Student: How does a small helical binder grip a site where ring and aliphatic side chains, which favor burial, sit among charged groups and a loop backbone that need polar partners? The target is a MarR family protein from Acidithrix.

Target sequence: MLNEGIWLNQREQNAWRKFLTLNALLMSRLDADLVAAHSISLAEYEVLVHLSEALGGTMRMSALANACFVSRSGLTRRLEHMVAAGFVEKTTCPTDRRGMNATITPLGFDKLNEAAPTHVNGVRRYFLSKYDEADLDILTIFVDRPIEELESVAVATSECDSARCPSLS

Starting minibinder: SFKEKIEELLQEALEAHENGASEEEMFKYQGAIYKVIRENPSLSQKEKIAYSYLVRGFFRKNIFGQ

This is the structural model for those sequences.
């Protein structure tokens, strides 16, 4: 019987603390590598990726905040440096004057392309290279279960926001 | 035309990939094409963004397997 009290049992605590430790160490190292080589943070790199994959390089600010798993105010602060550096532009939504869009610029595409090898090599070196194909399949199955539940709540919220601005996400 | 120039550069990158060019080399091809787009004085900002979006999509689909 695994969890009959209000506390995690030994097996649960070990798995949970290992997950937290891995996430903290990995994210810290990936961020440090990007800052050192390209003068952008991992958080900023993530913004460039999302915008580069959106049609026309453009997303509503609310949709971008949701995609990055941050508050709208957190996204605004993250974008300050990127706007000043010329990687991202902010514009008003054509169909909702209170809405704002973020758009990746040509310099943003260039910066993403310059930084991508550093990031991809880091993910491979620090994490993926430790596993064979079967291990990666198992990992995918294990993480999908909680992700699917957590994403079902986030998708419902995003659909309400998206209905107010038909511009490219 | 400029569109034809971009298409030729994309085909050169694809041929290099098919001939065994490394992933790092493919990022350099992509960056060179972005530079050609960025430096074209005849393109508006919106046109530069549109071309860059299409170039990235081509590399993702045909070269990086995404």
């Amino acid at each position: 019987m695994l969890n009959e009290g209000i506390w995690l049992n030994q097996r649960e605590q070990n798995a949970w603390r290992k997950f937290l430790t891995l996430n903290a160490l990995l994210m810290s190292r990936l961020d440090a590598d990007l800052v050192a080589a390209h003068s952008i943070s991992l958080a900023e790199y993530e913004v460039l990726v999302h915008l580069s994959e959106a049609l026309g390089g453009t997303m509503r600010m609310s949709a971008l905040a949701n995609a990055c798993f941050v508050s709208r105010s957190g996204l605004t602060r993250r974008l300050e440096h990127m706007v000043a550096a010329g990687f991202v532009e902010k514009t008003t939504c054509p169909t909702d004057r209170r809405g704002m869009n973020a758009t990746i610029t040509p310099l943003g595409f260039d910066k993403l392309n310059e930084a991508a090898p550093t990031h991809v090599n880091g993910v491979r070196r620090y994490f993926l290279s430790k596993y064979d194909e079967a291990d990666l399949d198992i990992l995918t199955i294990f993480v999908d279960r909680p992700i699917e539940e957590l994403e079902s709540v986030a998708v419902a919220t995003s659909e309400c926001d998206s209905a107010r601005c038909p511009s490219l996400s | 035309s400029f569109k034809e120039k971009i298409e030729e550069l994309l085909q050169e990158a694809l041929e290099a990939h098919e001939n065994g060019a490394s992933e790092e080399e493919m990022f350099k091809y992509q960056g060179a094409i972005y530079k050609v787009i960025r430096e074209n004085p005849s393109l508006s900002q919106k046109e530069k963004i549109a071309y860059s979006y299409l170039v990235r999509g081509f590399f993702r689909k045909n070269i990086f397997g995404q």

Tutor: It must cover nonpolar surface while replacing the hydrogen bonds that polar groups lose to burial. All structures and binding outcomes here are computed, not measured. Each step modifies the best design so far, called the reference.

Student: What happens to binding with Y34F and Y53W?

Tutor: It likely goes up. In binder helix 3, Y53 lies against target E53, A54 and L55. Tryptophan hydrogen-bonds to the backbone of target S52 and A54 and covers A54, L55, G56 and F109. In helix 2, F34 keeps tyrosine's contacts with target F109 and N113 and adds D110, while binder Q30 gains a hydrogen bond to N113. The larger indole plausibly suits the loop, but neither substitution is isolated. Both carry forward.

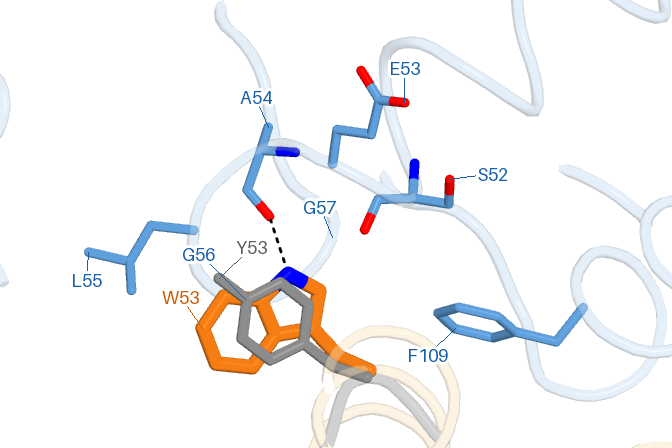
Y53W, old side chain gray and new orange, with target S52, A54, L55 and F109 in blue. Dashes in these pictures mark polar contacts in a single prediction; a bond that most other predictions lack is treated as absent in the text.

Student: How does binder S52M compare with the reference?

Tutor: It probably outperforms it. This helix 3 serine touches only target F109, whereas methionine also reaches P106. A longer nonpolar chain seems to fill the space beside those rings, outweighing the loss of contacts from binder I49 to target T103 and binder W53 to target G56. M52 stays.

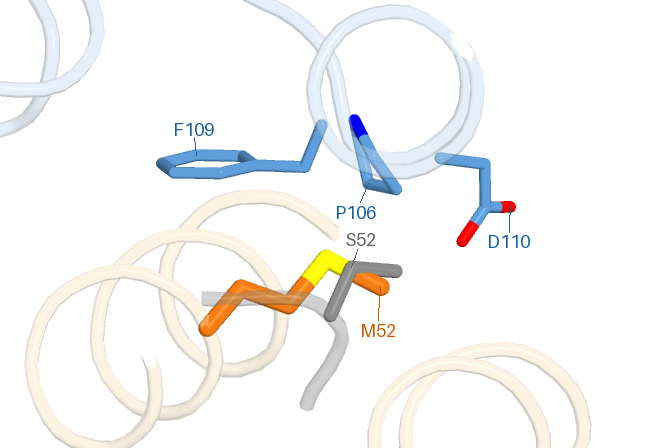
Binder S52M beside target P106, F109 and D110.

Student: I49T with W53Y: keep or toss?

Tutor: Toss; predicted binding worsens. Tyrosine touches target A54 and L55 but lacks tryptophan's backbone hydrogen bonds. Also in helix 3, I49 rests on target P106, which threonine only grazes, and binder Q45 loses its hydrogen bond to target E89. Either substitution could be responsible.

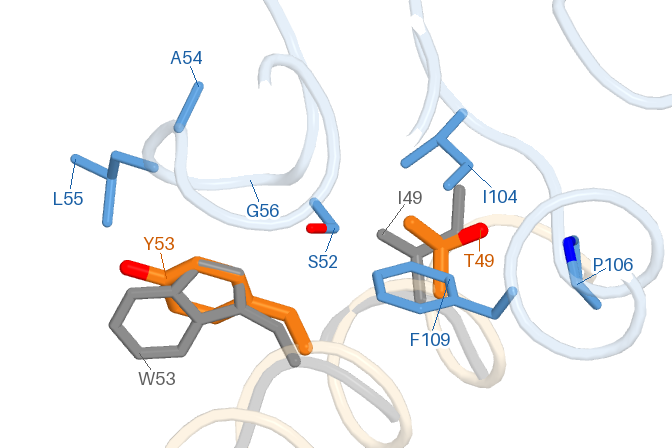
W53Y and I49T near target S52, A54, L55 and P106.

Student: What is the expected effect of I49T with K61D?

Tutor: They are expected to diminish binding. Threonine trades packing on target P106 for a hydrogen bond to the I104 backbone. Binder position 61 has no lasting contact either way, but neighboring R60 loses its salt bridge to target E53. The new negative charge may disturb that pairing, although the pair's effects cannot be separated.

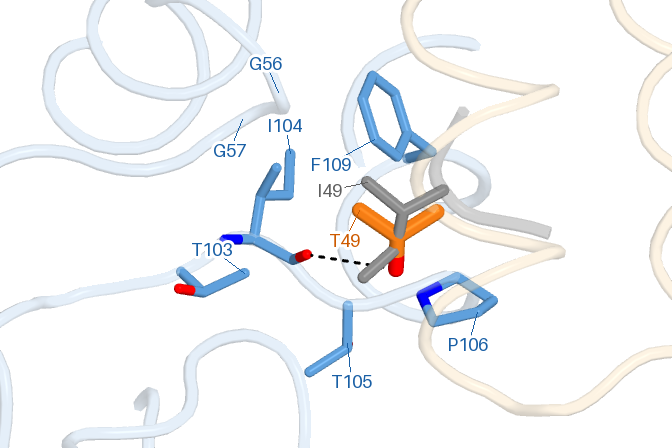
I49T near target I104, T105 and P106.

Student: Is the variant with F27L and F34Y a stronger binder than the reference?

Tutor: No, it is predicted to be far weaker. In helix 2, F27 covers target A116 and P117; leucine keeps P117 and the backbone hydrogen bond to target N113, but misses A116. Y34 touches the same residues as F34, while binder Q30 loses its hydrogen bond to N113. Reduced coverage may matter, as may the restored hydroxyl.

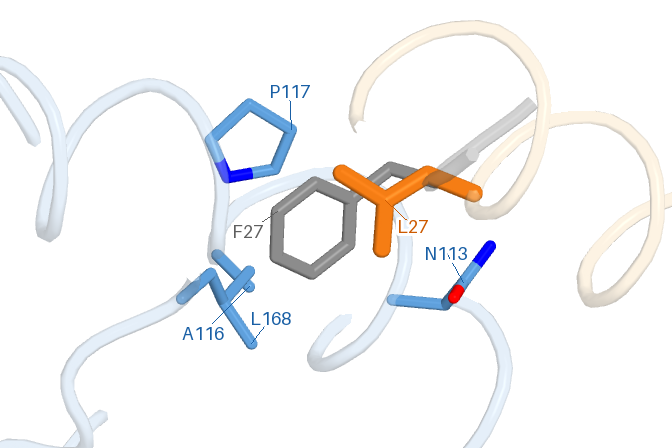
F27L beside target N113, A116 and P117.

Student: What happens to binding with E7D and F27P?

Tutor: It likely drops sharply. Proline also retains target N113 and P117 while losing A116, and it may strain binder helix 2. Position 7, in helix 1, makes no stable target contact with either acid, so proline is the likelier cause.

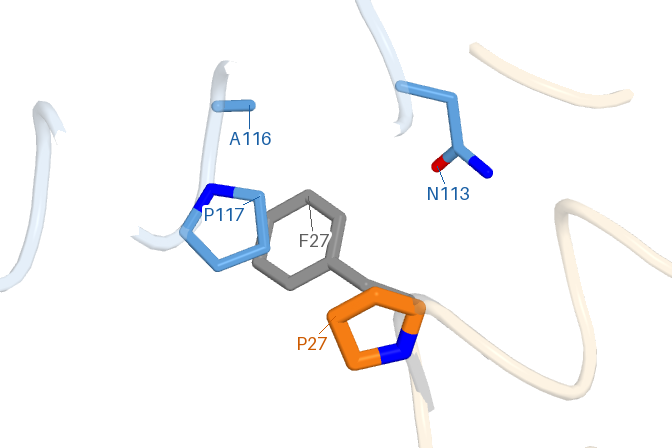
F27P with target N113, A116 and P117.

Student: How do L10I and K48F fare against the reference?

Tutor: They probably underperform it by a wide margin. In the reference, K48 of helix 3 leans on target P106, and L10 of helix 1 has no regular target partner. The variant cannot be placed reliably on the target, so contacts cannot explain the loss.

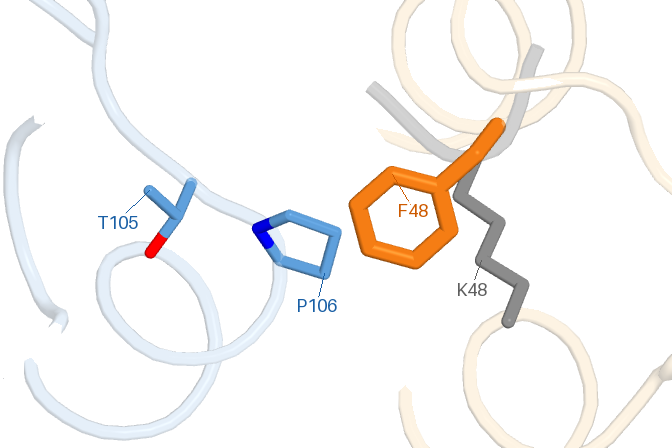
K48F, with the variant laid onto the earlier design's pose, near target T105 and P106.

Student: F27Y: keep or toss?

Tutor: Either; predicted binding is about the same, so F27 remains. Tyrosine preserves the backbone hydrogen bond to target N113 and the packing on A116 and P117. This suggests that the ring does the work and the hydroxyl is tolerated.

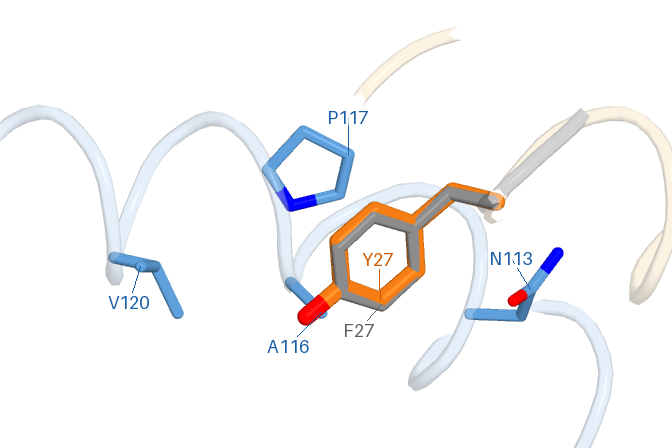
F27Y beside target N113, A116, P117 and V120.

Student: What should I expect from I49V?

Tutor: Essentially no effect on predicted binding. Valine is one carbon smaller, yet still meets target P106 and also touches T105. A branched nonpolar side chain of either size appears adequate. The reference keeps I49.

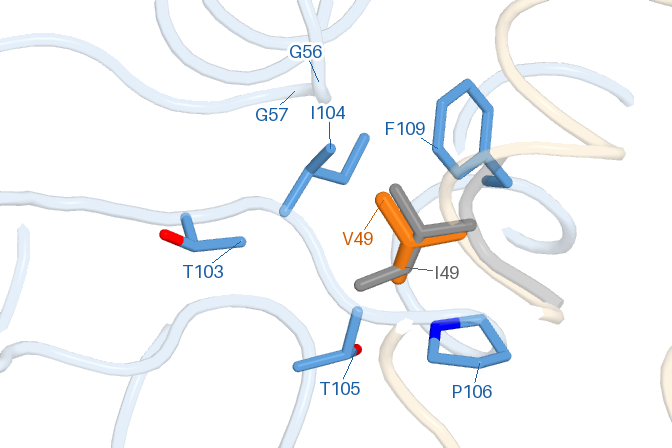
I49V near target T105, P106 and F109.

Student: Do Q30R and W53N make a stronger binder?

Tutor: No, a much weaker one in the prediction. In helix 2, arginine preserves glutamine's hydrogen bond and packing with target N113. Asparagine, however, only skims the loop, losing tryptophan's bonds to target S52 and A54. Binder I49, R56 and R60 also lose packing on target P106, L112 and E53, respectively, despite new contacts elsewhere. A small polar group seems a poor replacement for the indole, though Q30R may contribute.

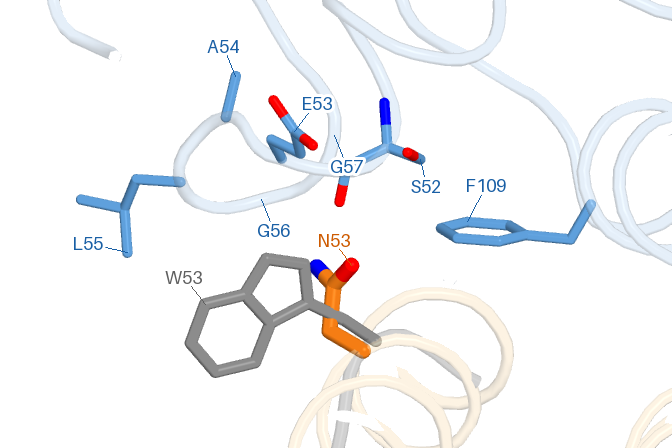
W53N near target S52, A54, G56 and F109.

Student: Where does binding go with E7K and F34V?

Tutor: Likely far down. Valine keeps target N113 but no longer reaches F109, and binder position 7 still has no steady partner. Binder F27 and W53 lose hydrogen bonds to target N113 and S52, respectively, although binder R56 gains one to N113. Removing ring-to-ring packing may unsettle the wider interface.

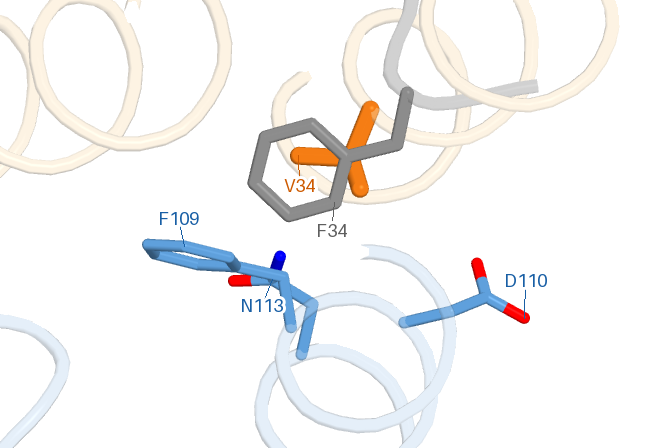
F34V beside target F109, D110 and N113.

Student: How does K3W compare with the reference?

Tutor: It probably underperforms. Neither lysine nor tryptophan at this helix 1 position touches the target consistently, so the contacts leave this result unexplained.

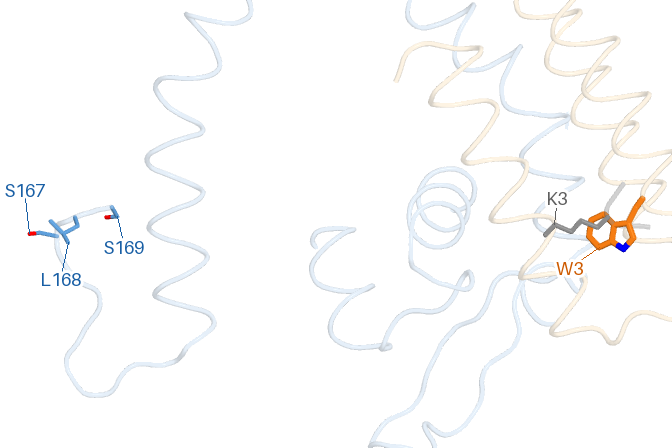
K3W with target S167, L168 and S169.

Student: F27M with L54A: keep or toss?

Tutor: Toss; modelled binding worsens greatly. Methionine touches target N113 and P117 but gives up A116, suggesting that a flexible chain cannot replace the flat ring. Binder position 54, in helix 3, has no persistent target contact, though shrinking it could affect the binder's own packing.

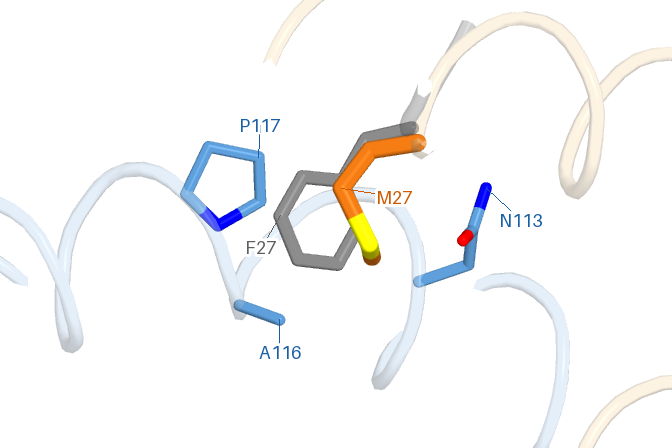
F27M beside target N113, A116 and P117.

Student: What is the expected effect of E23W with F27W?

Tutor: Binding is expected to stay about level. W27 retains target A116 and P117 and adds packing on N113. Earlier in helix 2, E23 exchanges its salt bridge to target R124 for tryptophan's contacts with P117, V120 and N121. New packing may offset the lost charge pair. Neither substitution is adopted.

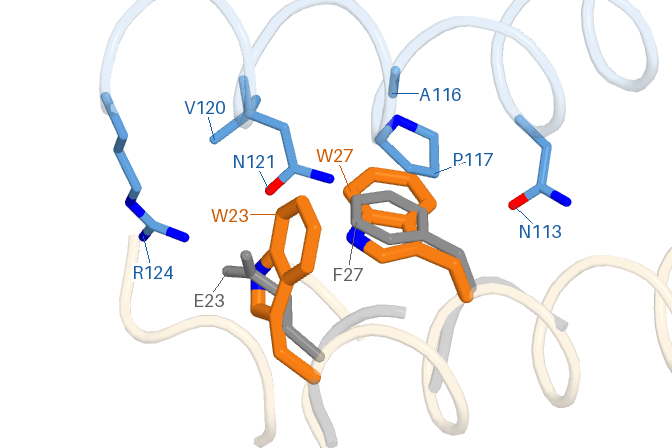
F27W and E23W near target A116, P117, V120 and R124.

Student: Is the variant with L10H and F34M stronger?

Tutor: No, it is computed to be far weaker. Where F34 sits against target F109 and N113, methionine merely brushes F109 and D110, and binder R56 loses F109 too. This again suggests a need for a ring, although H10, with no steady target contact, might disturb the binder's fold.

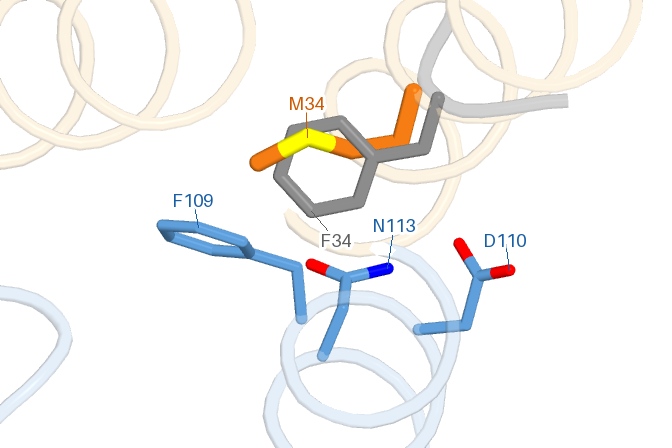
F34M near target F109, D110 and N113.

Student: What happens to binding with I49T and R56H?

Tutor: It likely rises, and both are kept. In helix 3, histidine loses arginine's hydrogen bond to target S52 but still fits against S52, F109 and L112. T49 makes only glancing contacts, including with target P106. Binder W53 gains packing on target G56 and F109, while binder R38 loses packing on target D110. Since the other steps containing I49T fare worse, the compact histidine ring may be the helpful change, but no step isolates it.

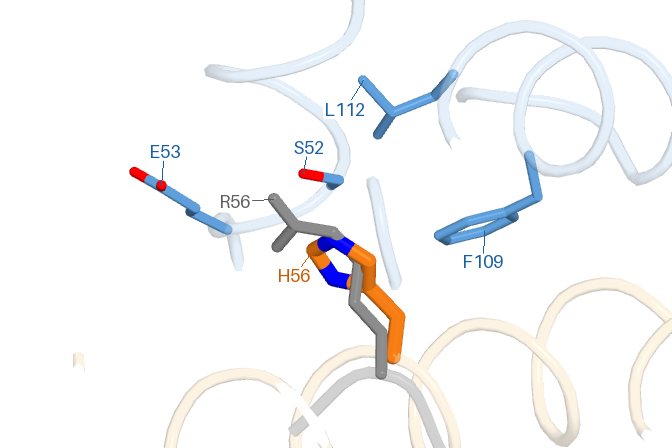
R56H beside target S52, E53, F109 and L112.

Student: Which design comes out best overall?

Tutor: The one carrying Y34F, I49T, S52M, Y53W and R56H. It is predicted to bind far better than the start, with a confidently modelled interface.

Final sequence: SFKEKIEELLQEALEAHENGASEEEMFKYQGAIFKVIRENPSLSQKEKTAYMWLVHGFFRKNIFGQ

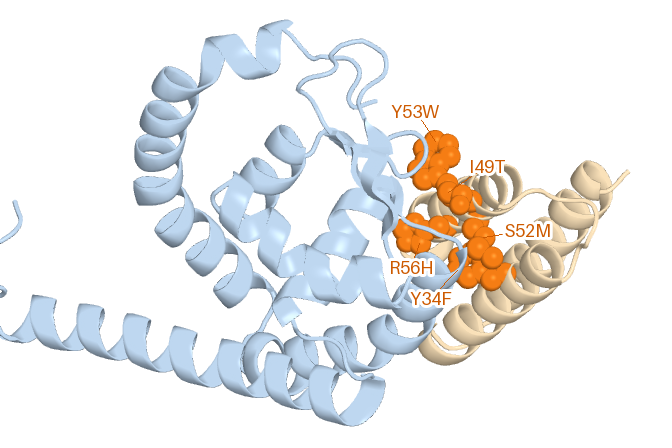
The final complex, target pale blue and binder pale orange, with side chains that differ from the start as orange spheres.

Student: What does this target want from a binder?

Tutor: On binder helix 2, the predictions favor an aromatic ring at 27 spanning target A116 and P117, and phenylalanine at 34 against target F109 and N113. On helix 3, they favor methionine at 52 across target P106 and F109, and tryptophan at 53, which both covers the loop and bonds to the target backbone. Histidine at 56 is favored together with threonine at 49.

Around these, binder Q30 hydrogen-bonds to target N113, while binder E23 and R38 pair with target R124 and D110. Binder positions 23 and 49 appear to allow some variety.

The predictions disfavor nonaromatic residues at 27 or 34 and smaller ones at 53, although that evidence comes from paired substitutions. They also caution against K3W, against L10I with K48F, and against assuming that a position without target contacts is free to change.